# Fitting a minibinder to the loops of a ferredoxin-type domain

How does a helical protein grip a surface made mostly of loops, where exposed backbone and sulfur-containing side chains lie among charged groups? Polar atoms that give up water need new partners, while nonpolar patches need side chains of a matching shape. Here a 69-residue minibinder faces that problem on a 2Fe-2S ferredoxin-type domain-containing protein from Bacteroidota. All structures and binding effects described are computed predictions, not laboratory measurements.

Target sequence: MPKIVIENLYNKDLNTNPEVNKVIEIIHENKVDWMHACGKKGRCTTCMMIVESGMENLSPLTDREEFFRQSGRLKENQRLTCQAKLLKGTLRVRVHEQYKLPHMKYSD

Starting binder sequence: GLSKKERRELVEDYAEYSRKYAPYYGLSKREVRRIIRAIRNDKDLGEKALFTGMKEIIKLAKRIIELNN

A model of the two together, with the target as the first chain:
Amino acid sequence: MPKIVIENLYNKDLNTNPEVNKVIEIIHENKVDWMHACGKKGRCTTCMMIVESGMENLSPLTDREEFFRQSGRLKENQRLTCQAKLLKGTLRVRVHEQYKLPHMKYSD
Amino acid sequence: GLSKKERRELVEDYAEYSRKYAPYYGLSKREVRRIIRAIRNDKDLGEKALFTGMKEIIKLAKRIIELNN
Repeated sequence: MPKIVIENLYNKDLNTNPEVNKVIEIIHENKVDWMHACGKKGRCTTCMMIVESGMENLSPLTDREEFFRQSGRLKENQRLTCQAKLLKGTLRVRVHEQYKLPHMKYSD
Repeated sequence: GLSKKERRELVEDYAEYSRKYAPYYGLSKREVRRIIRAIRNDKDLGEKALFTGMKEIIKLAKRIIELNN
């Protein structure tokens, strides 16, 4: 089973299931709040994750992610959780400081 | 740019998000409604909301509200 670890949430392990592989949906199914100002439509960068390891386990960049990379709004180690699907293996990520939510306690 | 439909959808998405999270910044329901209205009415603020964290968007919206009133 694929796995997601959120490093700056005390290395929280997220459970996956075969029916759901979009990263933001896995996060939300595990009852973890994650910023998504555009409603998960790939029209903003607020749902981004910083990928520490497991980039090779994700689906290819979408056209929306390519657009943000070319405009400098998405760095090489960043993916949009509303666009990326975890296909296999383990994905280790961090919440970007700018997109932290005020009711959450982060471990960094 | 965004189409008229796409912009309406973004504003409604942000409104849902704001109703859930803006109160944790110490905002009343009235203040949240005013911030959402500012995002709807100010094109530059609406575009910034796509890339900027919630704390900064609230700050910018309050400034715009003061300038328009």

Each variant makes one mutation in the binder and is compared with the best design so far.

## Around the target's cysteine-bearing loop

Binder Leu50, in helix 3, rests against target Cys44 and shares a backbone-to-backbone hydrogen bond with target Thr45. Would Leu50→Asn help or hurt the predicted interaction?

Result: Neither, really, so leucine stays. Asparagine hydrogen-bonds to the backbone of target Arg43, while binder Phe51 loses contact with target Thr45, Gln98 and Tyr99. The gains and losses may cancel.

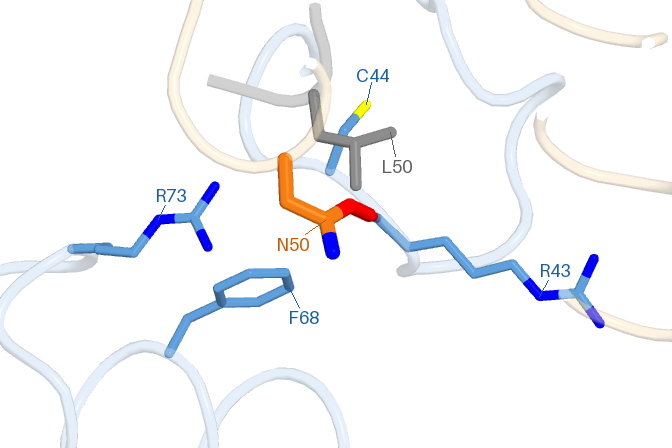
Leu50→Asn, with the old side chain in gray, the new one in orange and target Arg43, Cys44, Phe68 and Arg73 in blue. Throughout, dashed lines are the polar contacts of just the one model drawn; the discussion ignores those that don't recur across predictions.

In helix 1, binder Tyr17 lies across target Met35, His36 and Ala37. Which word fits the predicted binding of Tyr17→Met: stronger or weaker?

Result: Neither; about equal, and tyrosine is kept. Methionine reaches only target Met35, but binder Met54 now settles against that residue too, perhaps compensating for the missing ring.

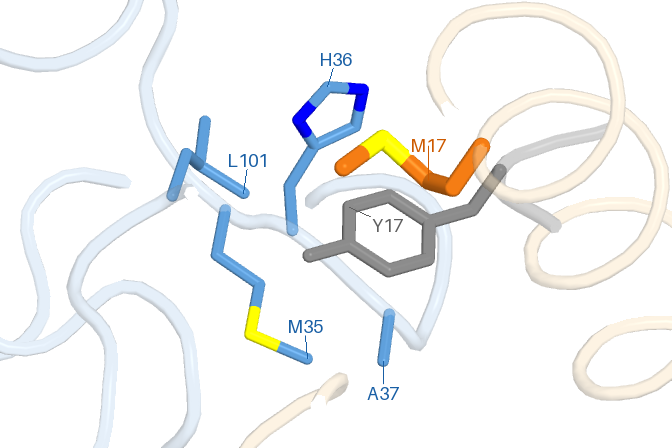
Tyr17→Met beside target Met35, His36, Ala37 and Leu101.

Binder Thr52, in the loop after helix 3, only grazes target Met35, Thr46, Gln98 and Tyr99. Does Thr52→Leu make the design a weaker binder in the model?

Result: No, a far stronger one is predicted, and the mutation is carried forward. Leucine itself makes only light contact, but binder Tyr14 gains a backbone hydrogen bond with target Ala37, and binder Leu50 gains one with target Thr45. Some helix 3 packing is lost. A larger nonpolar side chain may seat the loop in a way that favors backbone pairing.

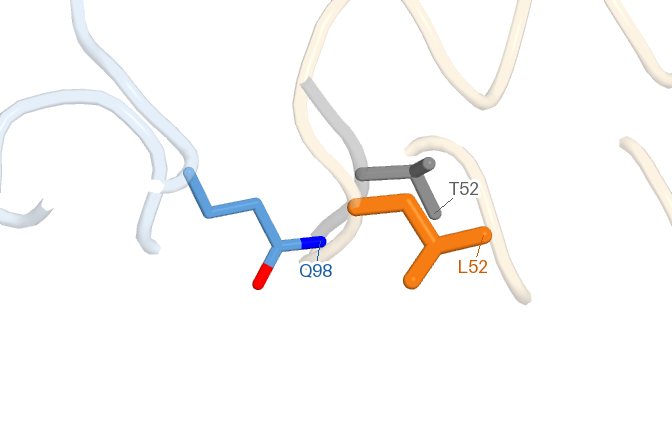
Thr52→Leu near target Gln98.

Binder Asp13, in helix 1, touches target Cys38, Gly39 and Lys41, forming a salt bridge with the lysine. Is the Asp13→Gln variant expected to gain or lose affinity?

Result: It loses predicted affinity, so aspartate stays. Glutamine lies against target His36 and Ala37 instead, and binder Tyr14 loses its backbone bond to target Ala37. A neutral amide cannot replace the charge pair, which probably helps hold the helix in position.

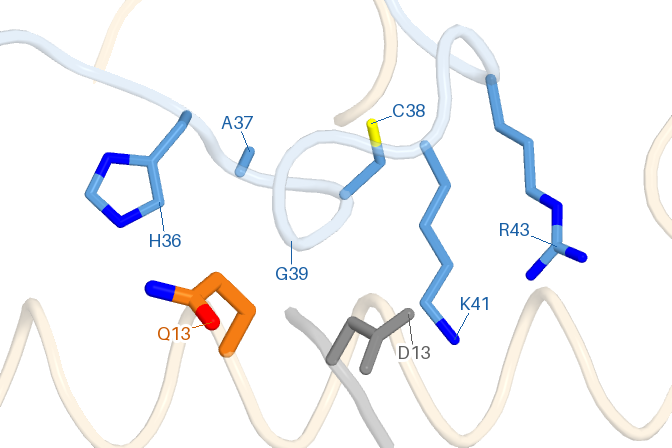
Asp13→Gln with target His36, Ala37, Cys38, Gly39, Lys41 and Arg43.

Next door in helix 1, binder Glu12 has no lasting contact with the target. Is the Glu12→Lys variant predicted to bind more strongly than the best design so far?

Result: Yes, the prediction is stronger, and Lys12 joins Leu52 in the binder. Lysine finds no steady partner either, so contacts do not explain the gain. Reversing the charge might ease repulsion among the binder's nearby acidic residues.

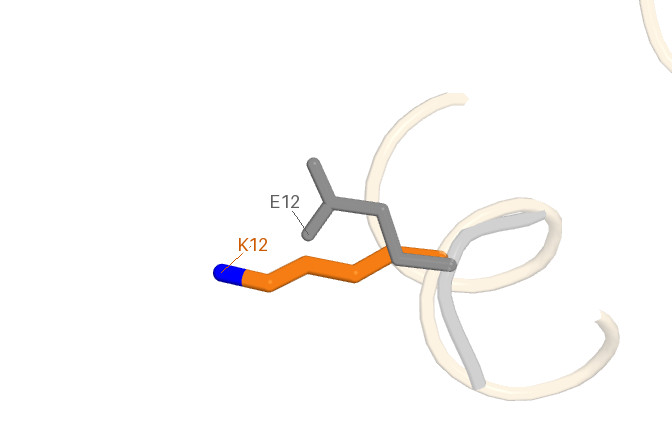
Glu12→Lys, with no target residue close enough to be drawn.

## Helices 1 and 3 on either side of the site

Binder Leu50 now holds the target through backbone hydrogen bonding with target Thr45. Would Leu50→Met help or hurt the modelled interaction?

Result: Neither, really, and leucine remains. Methionine keeps the backbone bond and reaches target Phe67 and Phe68. The cost of ordering its flexible chain may offset the added nonpolar contact.

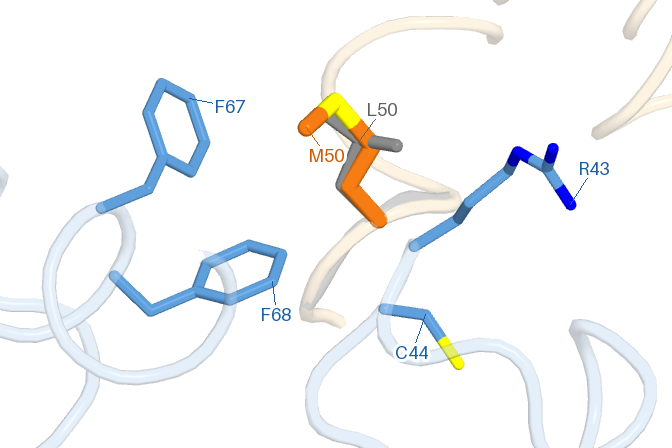
Leu50→Met with target Arg43, Cys44, Phe67 and Phe68.

Binder Tyr21, in helix 1, hydrogen-bonds to target Asp33 and nestles against target Asp33, His36 and His103. Is predicted binding stronger or weaker with Tyr21→Gln?

Result: Stronger, and the mutation is adopted. Glutamine merely brushes target Asp33, Leu101 and His103, yet toward the binder's N-terminus, its Leu2, Glu6 and Leu10 close around target Arg43. Removing the bulky ring may let the whole helix settle more favorably.

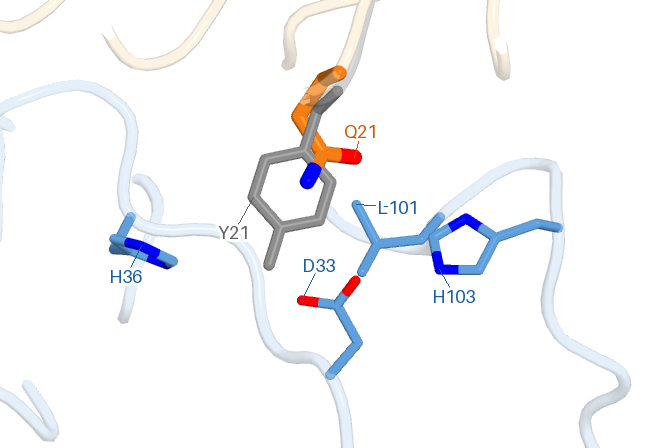
Tyr21→Gln among target Asp33, His36, Leu101 and His103.

Binder Gln21 now sits just within reach of target Asp33, Leu101 and His103. Does Gln21→Lys make this a weaker binder in the prediction?

Result: Yes, far weaker, so glutamine stays. Lysine forms a salt bridge with target Asp33, and binder Asp13 gains one with target Arg43, although binder Glu6 loses contact with that arginine. The new pairings may not repay the cost of drawing a charge out of water.

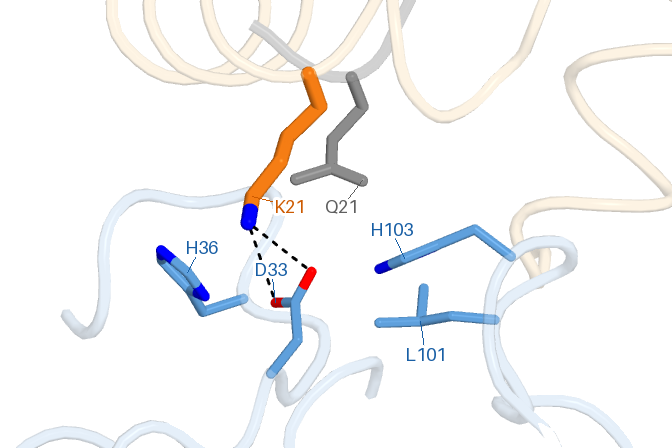
Gln21→Lys among target Asp33, His36, Leu101 and His103.

In helix 3, binder Phe51 leans on target Arg73 and makes a backbone hydrogen bond to target Tyr99. Does the Phe51→Lys variant gain or lose computed affinity?

Result: It loses a great deal and is set aside. Lysine scarcely reaches either partner, and binder Leu2, Glu6 and Glu9 lose interactions with target Arg43. An aromatic ring can lie against arginine's flat, positive end, whereas lysine is likely to be repelled.

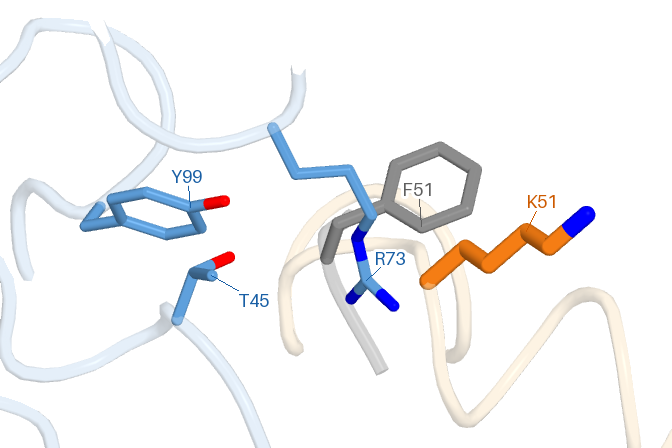
Phe51→Lys with target Thr45, Arg73 and Tyr99.

Just before that ring, binder Leu50 pairs its backbone with that of target Thr45. Is the Leu50→His variant a stronger predicted binder than the best design so far?

Result: No, weaker, and leucine is retained. Histidine keeps the pairing and adds a hydrogen bond to the backbone of target Arg43, but binder Glu6 and Leu10 come away from that arginine. A rigid ring may fit awkwardly here.

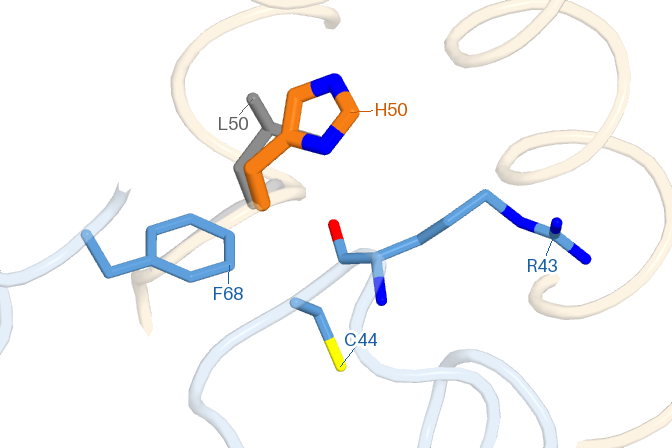
Leu50→His beside target Arg43, Cys44 and Phe68.

Binder Tyr17 still spans target Met35, His36 and Ala37. Would Tyr17→Leu help or hurt the predicted interaction?

Result: Hurt, and badly, so tyrosine stays. Leucine touches only target Met35. Despite new salt bridges elsewhere, binder Met54 leaves target Met35, and binder Leu2 and Leu10 leave target Arg43. Methionine has equally limited reach without penalty in the starting design, so leucine's branched shape, or the changed background, may be responsible.

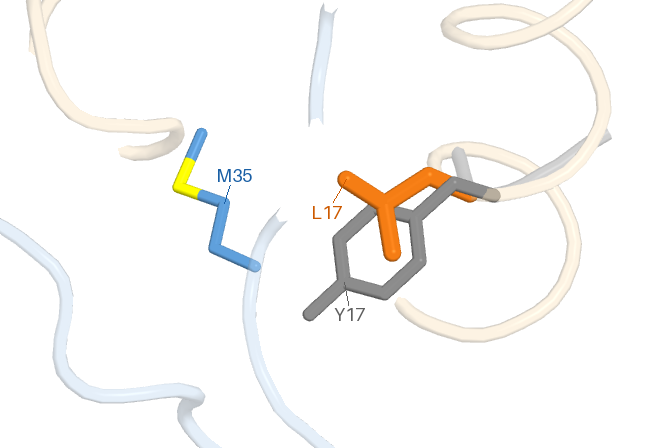
Tyr17→Leu near target Met35, with the old binder laid onto the new pose.

## Helix 3 and the adjoining loop

With Gln21 now in the binder, its Leu50 still bonds to the backbone of target Thr45. In this setting, which word suits the modelled binding of Leu50→Met: stronger or weaker?

Result: Neither; about equal, and the design is left as it is. Methionine again extends to target Phe67 and Phe68, suggesting that touching this aromatic patch is not enough to bring a gain.

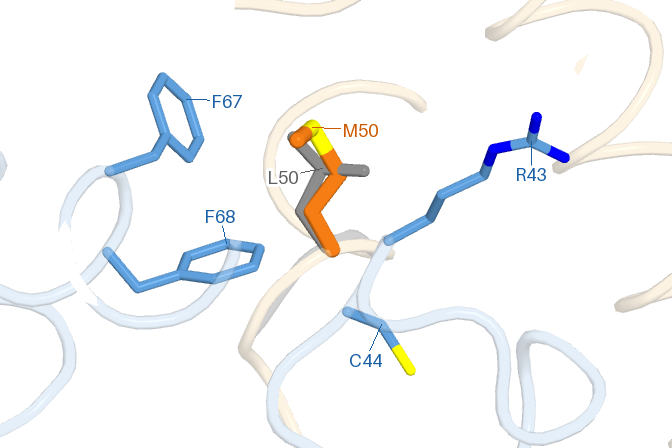
Leu50→Met alongside target Arg43, Cys44, Phe67 and Phe68.

Binder Phe51 has its ring against target Arg73 and a backbone bond to target Tyr99. Does Phe51→Tyr weaken predicted binding?

Result: No, it is essentially unchanged, and phenylalanine is kept. Tyrosine preserves both contacts and hydrogen-bonds to target Arg73, while binder Gly53 gains a backbone bond to target Gln98. The ring seems to be what matters, with the hydroxyl perhaps just trading water for a similar partner.

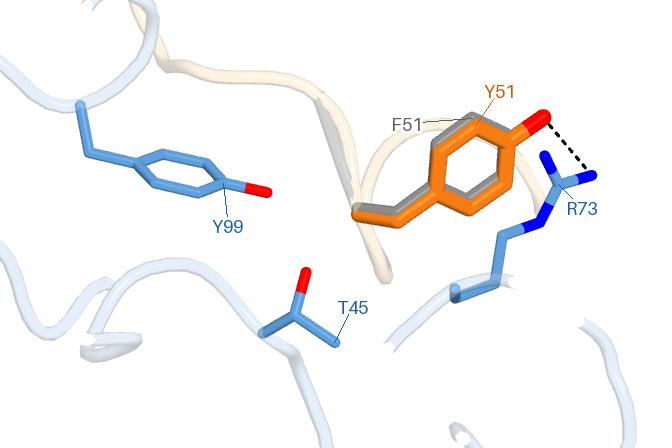
Phe51→Tyr with target Thr45, Arg73 and Tyr99.

In the loop, binder Leu52 lightly skims target Thr46, Gln98 and Tyr99. Is affinity expected to rise or fall with Leu52→Ala?

Result: Predicted affinity falls sharply, so leucine stays. Alanine also makes only glancing contacts. Binder Phe51 gains packing against target Cys44 and Thr45, but binder Tyr14 loses its backbone bond with target Ala37. That bond is also absent with threonine, which supports the idea that leucine's bulk helps position the binder.

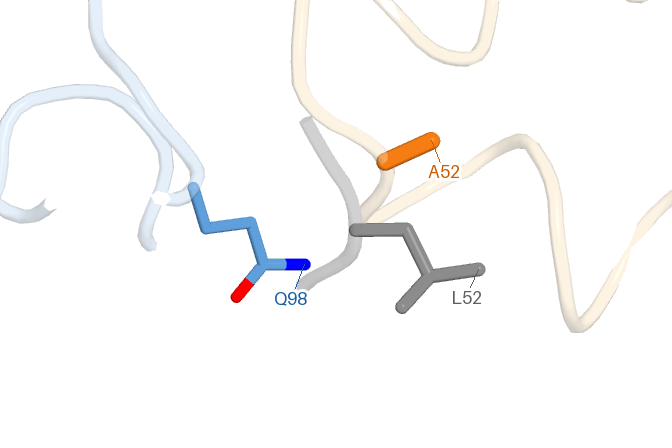
Leu52→Ala near target Gln98.

## Along helix 1 and across to helix 3

The ring of binder Tyr17 covers target Met35, His36 and Ala37. Is the Tyr17→Trp variant computed to bind more strongly than the best design so far?

Result: No, the prediction is weaker, and tyrosine remains. Tryptophan keeps those contacts and adds target Leu101, but binder Met54 loses its hold on target Met35, as it does with leucine at binder position 17. The larger ring may crowd this shared patch.

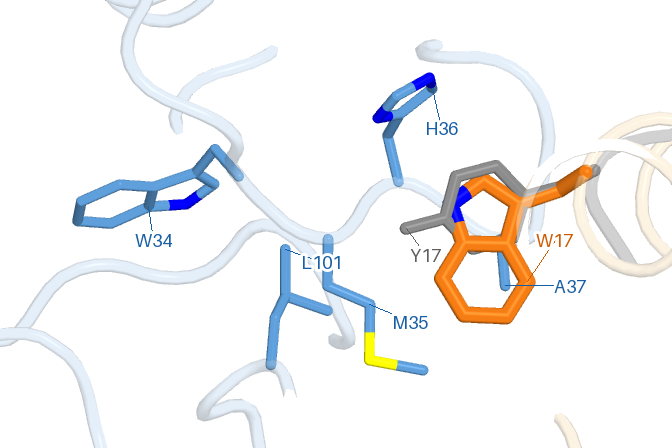
Tyr17→Trp with target Trp34, Met35, His36, Ala37 and Leu101.

Farther along helix 1, binder Tyr24 rests against target His103. Would Tyr24→Ser help or hurt the computed interaction?

Result: Neither, really, and it is not carried forward. Serine contacts target Pro102 and His103, while hydrogen bonds appear from binder Gln21 to target Asp33 and from binder Gly53 to target Gln98. A large ring appears dispensable here.

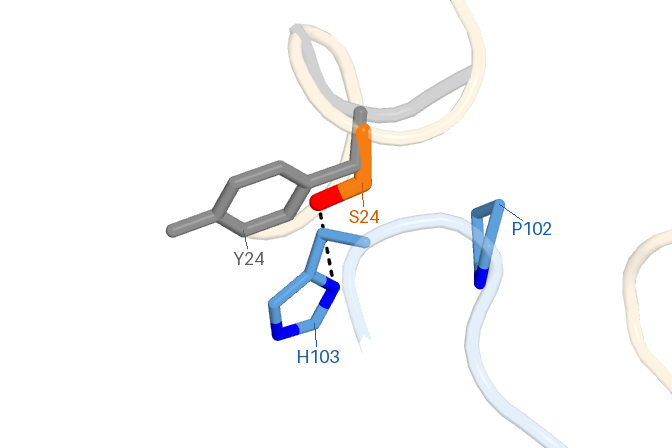
Tyr24→Ser beside target Pro102 and His103.

Early in helix 1, binder Glu9 lies along target Arg43 and forms a salt bridge with it. Is predicted binding stronger or weaker with Glu9→Leu?

Result: Neither; about equal, so glutamate stays. Leucine still touches the arginine, although binder Leu2 and Glu6 no longer do. Binder Asp13 takes over the salt bridge, which may cover the loss.

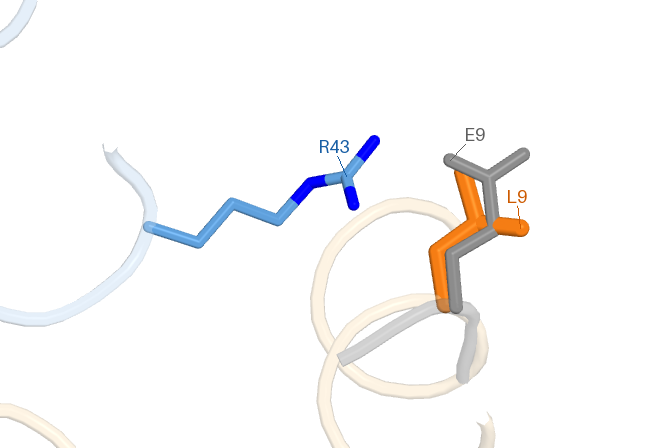
Glu9→Leu beside target Arg43.

Binder Gln21 has only faint contact with target Asp33, Leu101 and His103. Does Gln21→Arg give a weaker binder in the model?

Result: Yes, weaker, and glutamine is retained. Like lysine, arginine forms a salt bridge with target Asp33. Both outcomes suggest that a long, positive side chain suits this spot poorly, even with an acidic partner available.

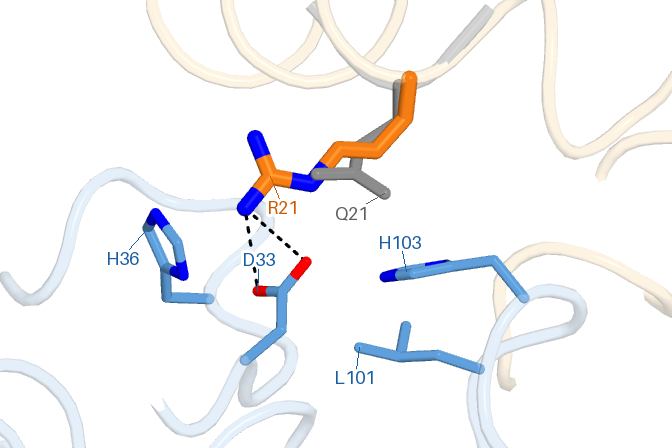
Gln21→Arg among target Asp33, His36, Leu101 and His103.

Back in helix 3, binder Leu50 meets target Thr45 backbone to backbone. Does the Leu50→Tyr variant gain or lose predicted affinity?

Result: It loses affinity in the model, so leucine stays. Tyrosine keeps that bond and adds further backbone hydrogen bonding to target Thr45, and binder Gly53 bonds to target Gln98. These contacts do not explain the loss, though the histidine variant also suggests that rings fit poorly here.

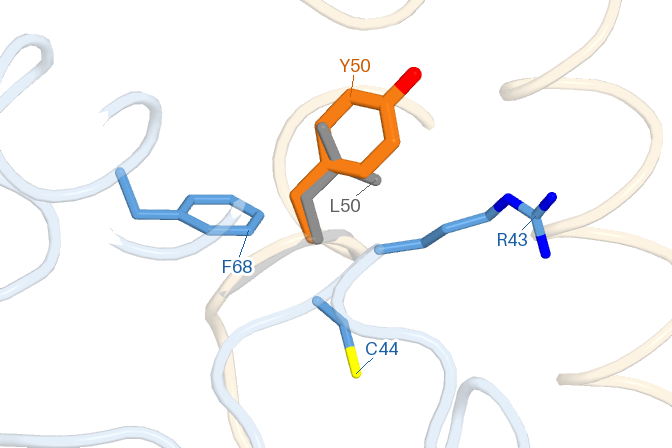
Leu50→Tyr beside target Arg43, Cys44 and Phe68.

## The whole interface

The best design overall combines Thr52→Leu, Glu12→Lys and Tyr21→Gln, and is predicted to bind far better than the starting design.

Final binder sequence: GLSKKERRELVKDYAEYSRKQAPYYGLSKREVRRIIRAIRNDKDLGEKALFLGMKEIIKLAKRIIELNN

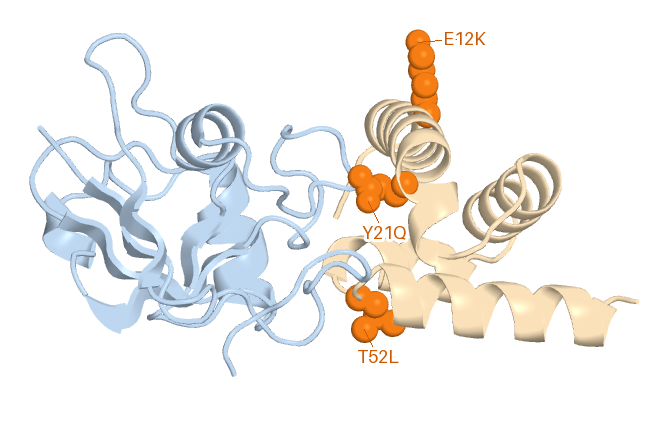
The final complex, with the target in pale blue, the binder in pale orange and the side chains that differ from the start as orange spheres.

What does this target want from a binder? Along helix 1, the predictions favor an acidic residue at binder position 13 to pair with target Lys41, and tyrosine at 17 to cover target Met35 through Ala37 while leaving room for binder Met54. In helix 3, they favor phenylalanine or tyrosine at 51 against target Arg73. Backbone hydrogen bonds from binder Tyr14 to target Ala37 and from binder Leu50 to target Thr45 complete this core.

Binder positions with little direct contact matter too: the predictions prefer bulky, nonpolar leucine at 52, neutral glutamine at 21 and lysine over glutamate at 12. They tolerate leucine at 9, serine at 24 and methionine at 50, as well as asparagine at 50 or methionine at 17 in the starting design.

They disfavor positive charge at binder positions 21 and 51, rings at 50, small side chains at 52, glutamine at 13, and leucine or tryptophan at 17. An added salt bridge or hydrogen bond does not by itself signal better predicted binding, so each mutation is best judged across the whole interface.